# Reshaping a nanobody's interface with a DUF465 protein

The target was a DUF465 domain-containing protein from Sphingopyxis.

Target sequence: MIFHPSFYRLTQLHRQLDDAERREARRRSVDPFRLLRLKTLKLVVKERLVALTLRSPALRPALAR

Starting nanobody: AVQLQASGGGFVQPGGSLRLSCAASGFISSIAAFGWFRQAPGKEREFVSAIDWDIDTELYADSVKGRFTISRDNSKNTVYLQMNSLRAEDTATYYCARRDPRSYFDDSRPGGIVVWGQGTQVTVSS

Computed backbone of the complex, before any changes:
């Protein structure tokens, strides 16, 4: 089993941000600046995950899961 | 203190176009967000569009998707709203606004959160 702490934490963060974005988008009174912030943070985390995968080919099976 | 000045409003026929500008004086950080809001007489202010200053993440109200485009020019500290296919219901005073970057992660209440500019009038009528 290959463990990469930064990859694991970034993957969990992306899931948390995705969940928060979906919750905000479903609210009756959506805060557009909060929604924009969540979308932006998801993109930043995703870009960091992709960069880790390109530098460490051993991470690709975990990212694909 | 950041000051915002919206401009570019005017009189236009339905189907026409206008470009609004929002010039910012003062500090703009890489995580700042800017937005456009509008208010018609007797109605509450409503969201139109927003953009993240560092990453080109854009957000639009459903009523303007496909017709309005938000953009920015870092060299001029300016945010734009290109409004196409204008309709009578787009008539409103348009305001630009800024979110305090340090309040992005405070879910309880954004402190010093929205800085409003002076509005610019858009009137769409035949």
């Amino acid at each position: 089993m290959i463990f990469h702490p930064s990859f694991y934490r970034l993957t969990q963060l992306h899931r948390q941000l995705d969940d928060a974005e979906r919750r905000e988008a479903r609210r009756r009174s959506v805060d557009p600046f909060r929604l924009l912030r969540l979308k932006t943070l998801k993109l930043v985390v995703k870009e960091r995950l992709v960069a880790l995968t390109l530098r460490s080919p051993a991470l690709r099976p975990a990212l694909a899961r | 203190a950041v000051q915002l000045q919206a401009s570019g409003g005017g009189f236009v026929q339905p189907g026409g176009s206008l470009r609004l500008s929002c010039a910012a004086s003062g500090f703009i950080s890489s995580i700042a967000a800017f937005g456009w809001f509008r208010q018609a007489p007797g109605k509450e202010r409503e969201f139109v569009s927003a953009i993240d200053w560092d990453i080109d993440t854009e957000l639009y109200a459903d009523s303007v998707k496909g017709r309005f485009t938000i953009s920015r020019d870092n060299s001029k500290n300016t945010v734009y709203l290109q409004m196409n296919s204008l309709r009578a219901e787009d008539t409103a005073t348009y305001y630009c606004a800024r979110r305090d970057p340090r309040s992005y992660f405070d879910d309880s209440r954004p402190g010093g959160i929205v800085v409003w500019g002076q509005g610019t009038q858009v009137t769409v009528s035949s």

The site was largely helical. The binder's framework residues Phe37 and Phe47 met target Pro32, its CDR2 loop lay along target Leu36 and Thr40, and its CDR3 loop reached target Asp31, Phe33, Arg37 and Leu41. Numbering is sequential along each chain and follows no antibody scheme.

All structures and binding outcomes here were computed, with no experiment behind them. Each candidate was made from, and compared with, the best design so far, called the baseline.

## 1. L59Y, S103M and F105M

The binder bearing L59Y, S103M and F105M was predicted to stick to the target worse than the baseline. Leu59 had nestled against target Pro32, Leu35, Leu36 and Lys39, Ser103 had grazed target Arg37, and Phe105 had covered target Leu41. Tyrosine may have crowded the leucine's niche, but no reliable pose emerged to confirm this.

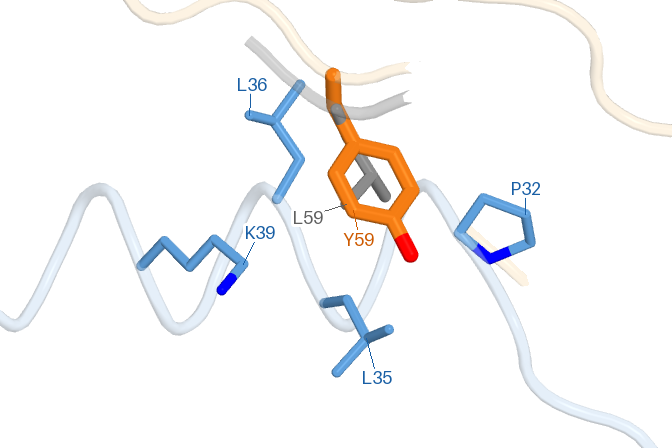
L59Y, with the old side chain in gray, the new one in orange and target Pro32, Leu35, Leu36 and Lys39 in blue. Only one of the repeated predictions is pictured each time, with dashes for its possible hydrogen bonds; a bond that most other predictions lack is treated as absent in the text.

## 2. L59Y and D107Q

Introducing L59Y and D107Q lowered the predicted affinity. Asp107 in CDR3 had formed a salt bridge with target Arg37, which neutral glutamine cannot reproduce. The candidate could not be placed with confidence, and either substitution could have been responsible.

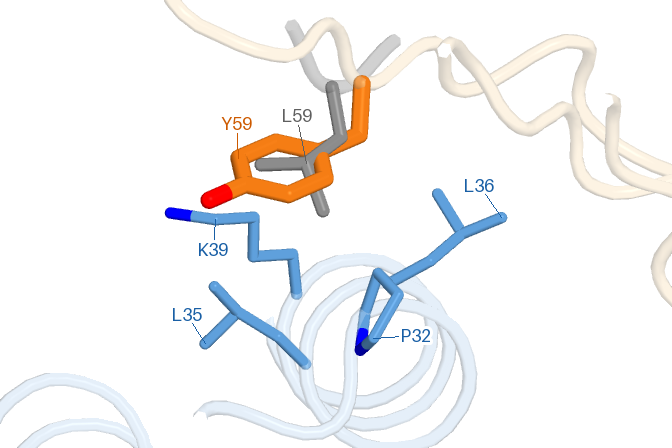
L59Y beside target Pro32, Leu35, Leu36 and Lys39.

## 3. D52L and R99H

As modelled, D52L with R99H was essentially a non-event for binding, so the baseline stayed. Asp52 had touched target Thr40, and leucine additionally reached target Leu36 and Arg37. His99 stayed against target Phe33 and lost arginine's salt bridge to target Asp31, but replaced a close approach of like charges with a hydrogen bond to target Arg37. Gains and losses plausibly cancelled.

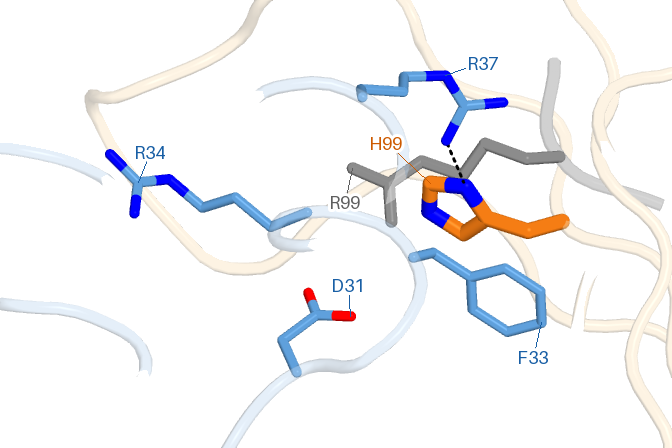
R99H beside target Asp31, Phe33, Arg34 and Arg37.

## 4. I55N and L59F

The I55N and L59F variant was a weaker predicted binder than the baseline. Ile55 in CDR2 had rested on target Thr40 and Leu43. The new geometry was uncertain, but polar asparagine may have suited that patch poorly, while phenylalanine again put a rigid ring in Leu59's place.

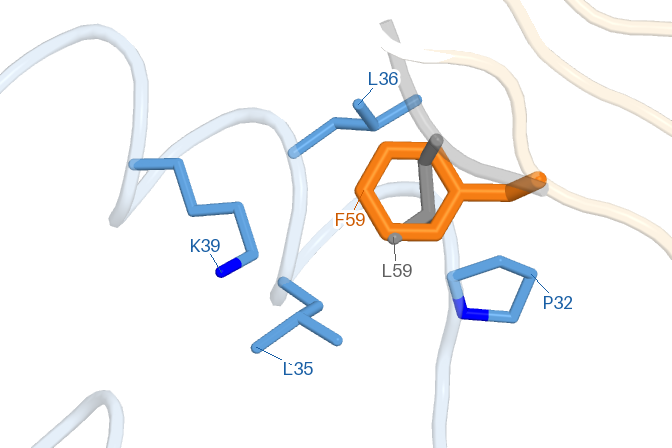
L59F beside target Pro32, Leu35, Leu36 and Lys39.

## 5. G35N and D107S

The binder bearing G35N and D107S was expected to hold the target less well than the baseline. Gly35 in CDR1 had only brushed target Phe33, and serine removed the charge that paired with target Arg37. A polar side chain beside the target's aromatic ring may also have been costly, though no dependable structure showed it.

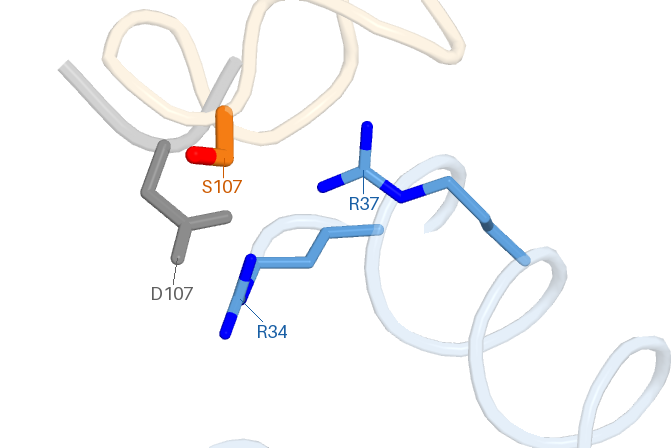
D107S, overlaid on the baseline pose, with target Arg34 and Arg37.

## 6. G35D and D107E

Introducing G35D and D107E reduced the computed affinity. Glutamate preserved Asp107's charge on a longer arm, while Asp35 added a charge where glycine had bordered target Phe33. The pose was unresolved, but keeping an acid at binder position 107 was not enough in this combination.

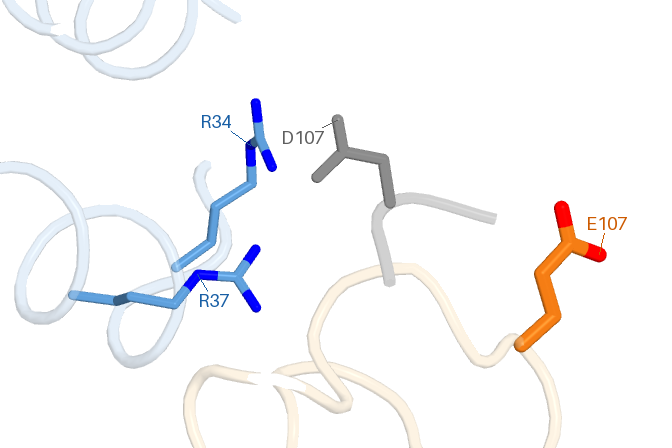
D107E, overlaid on the baseline pose, with target Arg34 and Arg37.

## 7. A97Y and D107R

On the predictions, A97Y with D107R was a loss for binding. Small Ala97 had skimmed target Phe33, where tyrosine would need much more room, and arginine reversed the charge facing target Arg37. Without a trustworthy pose, crowding and repulsion both remained inferences.

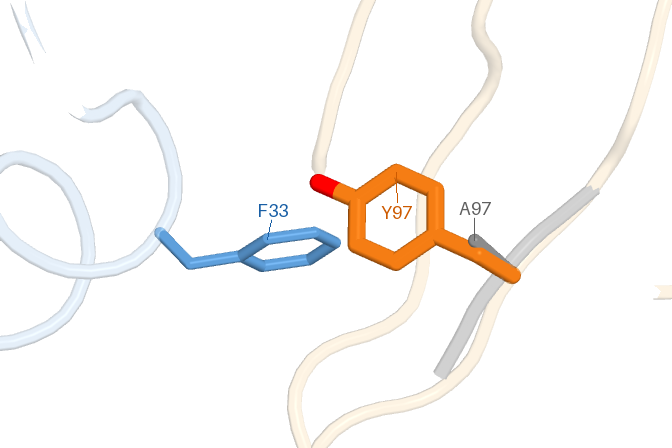
A97Y, overlaid on the baseline pose, with target Phe33.

## 8. D52R and S103N

The D52R and S103N variant was a stronger predicted binder and became the baseline. Arg52's long side chain kept aspartate's contact with target Thr40 and added Leu36, while Asn103 made no lasting contact where serine had grazed target Arg37.

Elsewhere, binder Tyr104 settled on target Leu41, and binder Asp106 and Asp107 gained backbone hydrogen bonds to target Arg37 and Arg34, respectively. Binder Thr57 lost its hydrogen bond to target Thr40. The benefit may have come partly from a reseated CDR3.

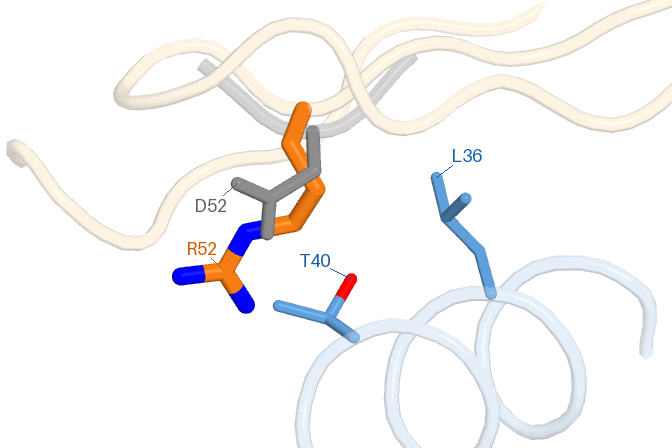
D52R beside target Leu36 and Thr40.

## 9. I51Y, L59G and R99F

The binder bearing I51Y, L59G and R99F was predicted to stick far worse than the baseline. Ile51 had scarcely reached target Leu36. Glycine removed the side chain lying against target Pro32 and Leu35, and phenylalanine could not replace Arg99's salt bridge to target Asp31. Losing both anchors could explain why no convincing complex emerged.

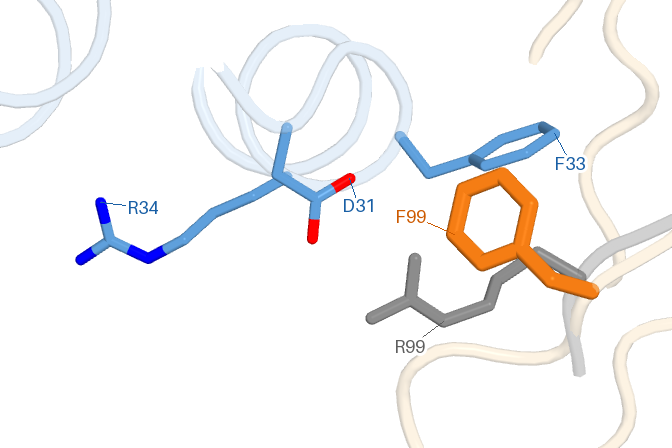
R99F, overlaid on the baseline pose, with target Asp31, Phe33 and Arg34.

## 10. R52D and Y104P

Introducing R52D and Y104P raised the predicted affinity, and both were carried forward. The restored Asp52 gave up target Leu36 but formed a salt bridge with target Arg37, which it had lacked at the start. Pro104 kept tyrosine's contact with target Leu41, adding packing against Leu38 and a backbone hydrogen bond to Arg34.

Binder Thr57 regained its bond to target Thr40, and binder Phe105 reached target Leu13 and Gln16, although backbone bonds elsewhere disappeared. A residue's contacts evidently depended on the rest of the design.

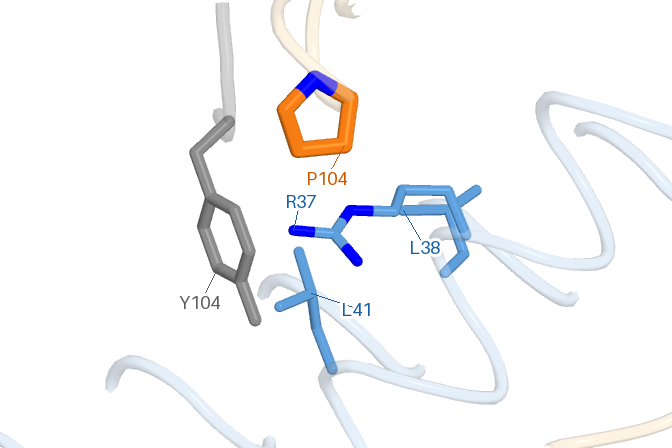
Y104P, with the old binder overlaid on the new pose, beside target Arg37, Leu38 and Leu41.

## 11. D52T and R99Y

In the modelling, D52T with R99Y was a large loss for binding. Thr52 lay against target Leu36 and Thr40, and Tyr99 against target Phe33, but the salt bridges to target Arg37 and Asp31 were gone. Hydrogen bonds from binder Thr57 and Pro104 also vanished. New CDR3 contacts apparently could not make up for these polar interactions.

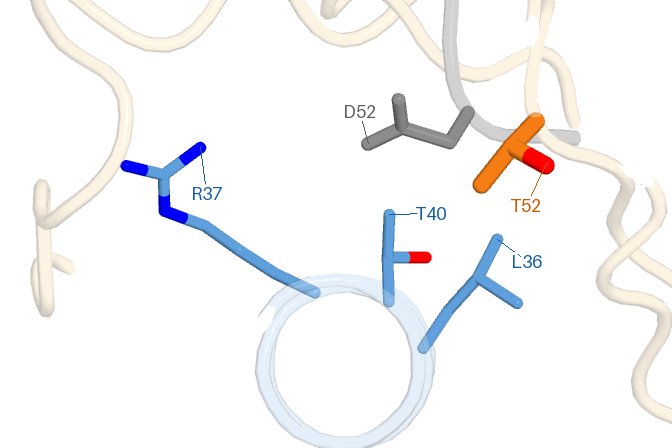
D52T beside target Leu36, Arg37 and Thr40.

## 12. I55L, T57H and L59W

The I55L, T57H and L59W variant was a far weaker predicted binder than the baseline. Ile55 had touched target Thr40 and Val44, Thr57 had hydrogen-bonded to target Thr40, and Leu59 had filled its niche by target Pro32 and Leu35. Bulky rings may have pushed CDR2 off the helix, though the arrangement remained uncertain.

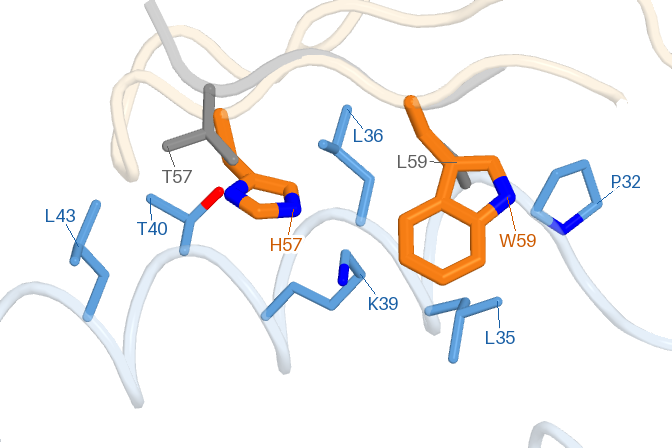
L59W and T57H, overlaid on the baseline pose, with target Pro32, Leu35, Leu36, Lys39, Thr40 and Leu43.

## 13. P104Y, D107V and P110Y

The binder bearing P104Y, D107V and P110Y was predicted to hold the target better and became the baseline. Tyr104 stayed on target Leu41, and its backbone bonded to target Arg37. Asp107 had by then offered only a backbone bond to target Arg27, whereas valine took over Pro104's contacts with target Arg34 and Leu38.

Tyr110 added packing and a backbone bond to target Asp31, where proline had no steady partner. Together these changes may have fitted CDR3 more closely to the site, despite binder Phe105 leaving target Leu13 and Gln16.

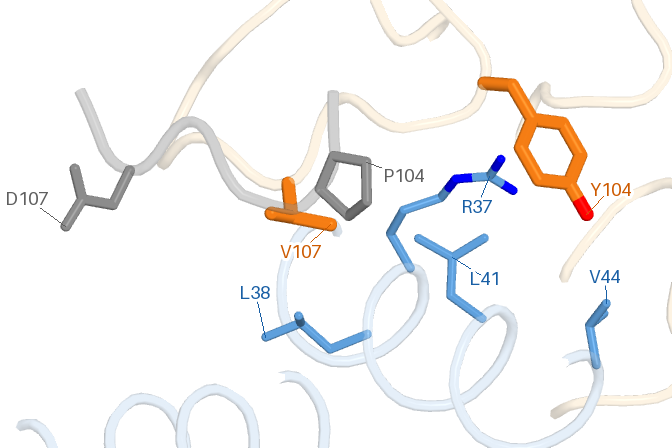
P104Y and D107V, with the old binder overlaid on the new pose, beside target Arg37, Leu38, Leu41 and Val44.

## 14. A50W and R109Y

Introducing A50W and R109Y sharply lowered the computed affinity. Arg109 had formed a salt bridge with target Glu24, bonded to the backbone of target Ser29 and lain along target Arg27 and Arg34. Tyrosine lacked its charge, and tryptophan may have overfilled the space where Ala50 had brushed target Leu36. No firm pose distinguished these explanations.

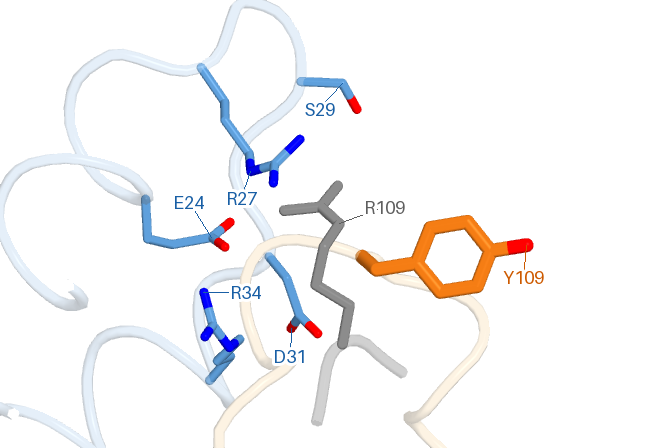
R109Y, overlaid on the baseline pose, with target Glu24, Arg27, Ser29, Asp31 and Arg34.

## 15. R99L and V107M

By prediction, R99L with V107M was a heavy loss for binding. In this baseline Arg99 had leaned on target Phe33 without a salt bridge, and Val107 on target Leu38. Both replacements could in principle pack too, so the old contacts did not explain the drop, and new ones could not be assigned.

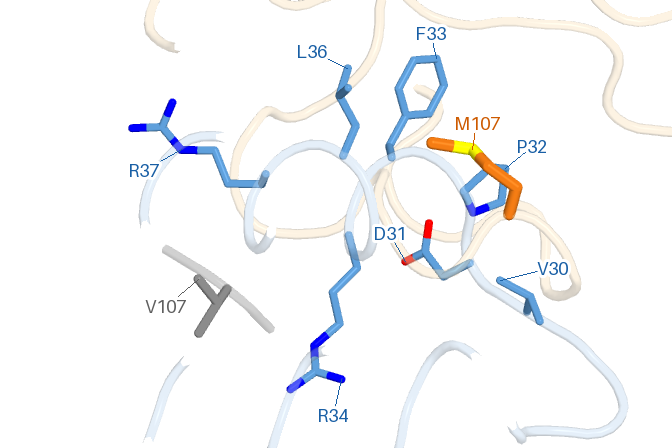
V107M, overlaid on the baseline pose, with target residues including Asp31, Phe33, Arg34 and Arg37.

## 16. A50F and V107F

The A50F and V107F variant was expected to be a much weaker binder than the baseline. Rings replaced compact side chains beside target Leu36 and Leu38, and no reliable pose resulted. The added bulk may have outweighed any hydrophobic benefit.

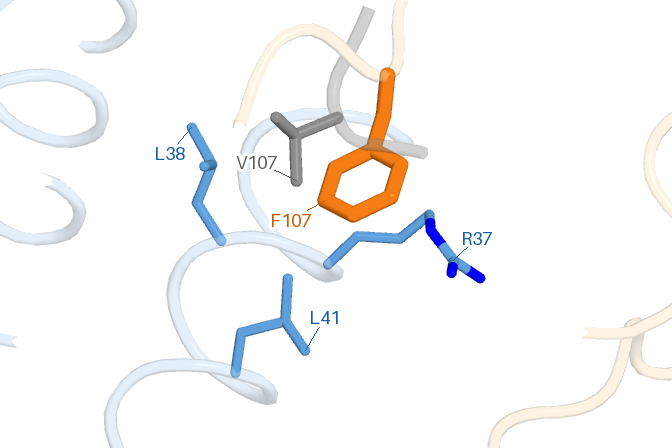
V107F beside target Arg37, Leu38 and Leu41.

## The best design and what the target wants

Candidate 13 was the best overall, with far better predicted binding than the start. Its net substitutions were S103N, D107V and P110Y, and its interface was modelled with moderate confidence.

Final sequence: AVQLQASGGGFVQPGGSLRLSCAASGFISSIAAFGWFRQAPGKEREFVSAIDWDIDTELYADSVKGRFTISRDNSKNTVYLQMNSLRAEDTATYYCARRDPRNYFDVSRYGGIVVWGQGTQVTVSS

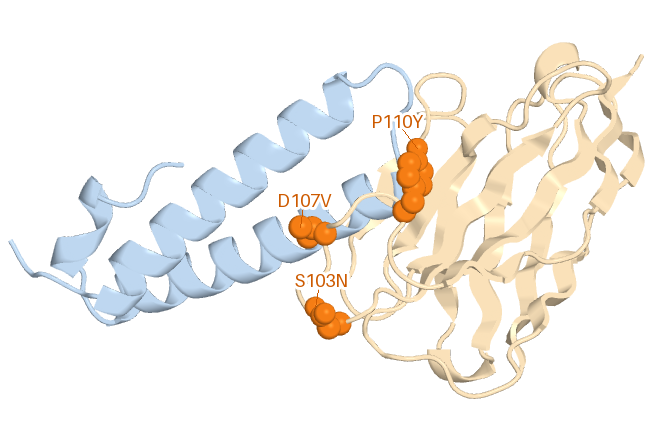
The final complex, with the target in pale blue, the binder in pale orange and side chains that differ from the start as orange spheres.

Every candidate combined substitutions, so preferences at single positions are inferences. The predictions favored hydrophobic cover for target Pro32 and Phe33, supplied by binder Ala33, Phe37, Phe47 and Ala97, with Arg99 alongside. In CDR2, they favored acidic Asp52 opposite target Arg37, a small hydrogen-bonding Thr57 at target Thr40, and aliphatic Ile55 and Leu59 along the helix.

In CDR3, they favored Tyr104 and compact Val107 on target Leu41 and Leu38, positive Arg109 at target Glu24, and Tyr110 against target Asp31, supported by backbone hydrogen bonds. They disfavored combinations that put aromatic rings at binder positions 50, 59, 97 or 107, added polar side chains at 35, removed Arg109, or swapped Arg99 for leucine, phenylalanine or tyrosine.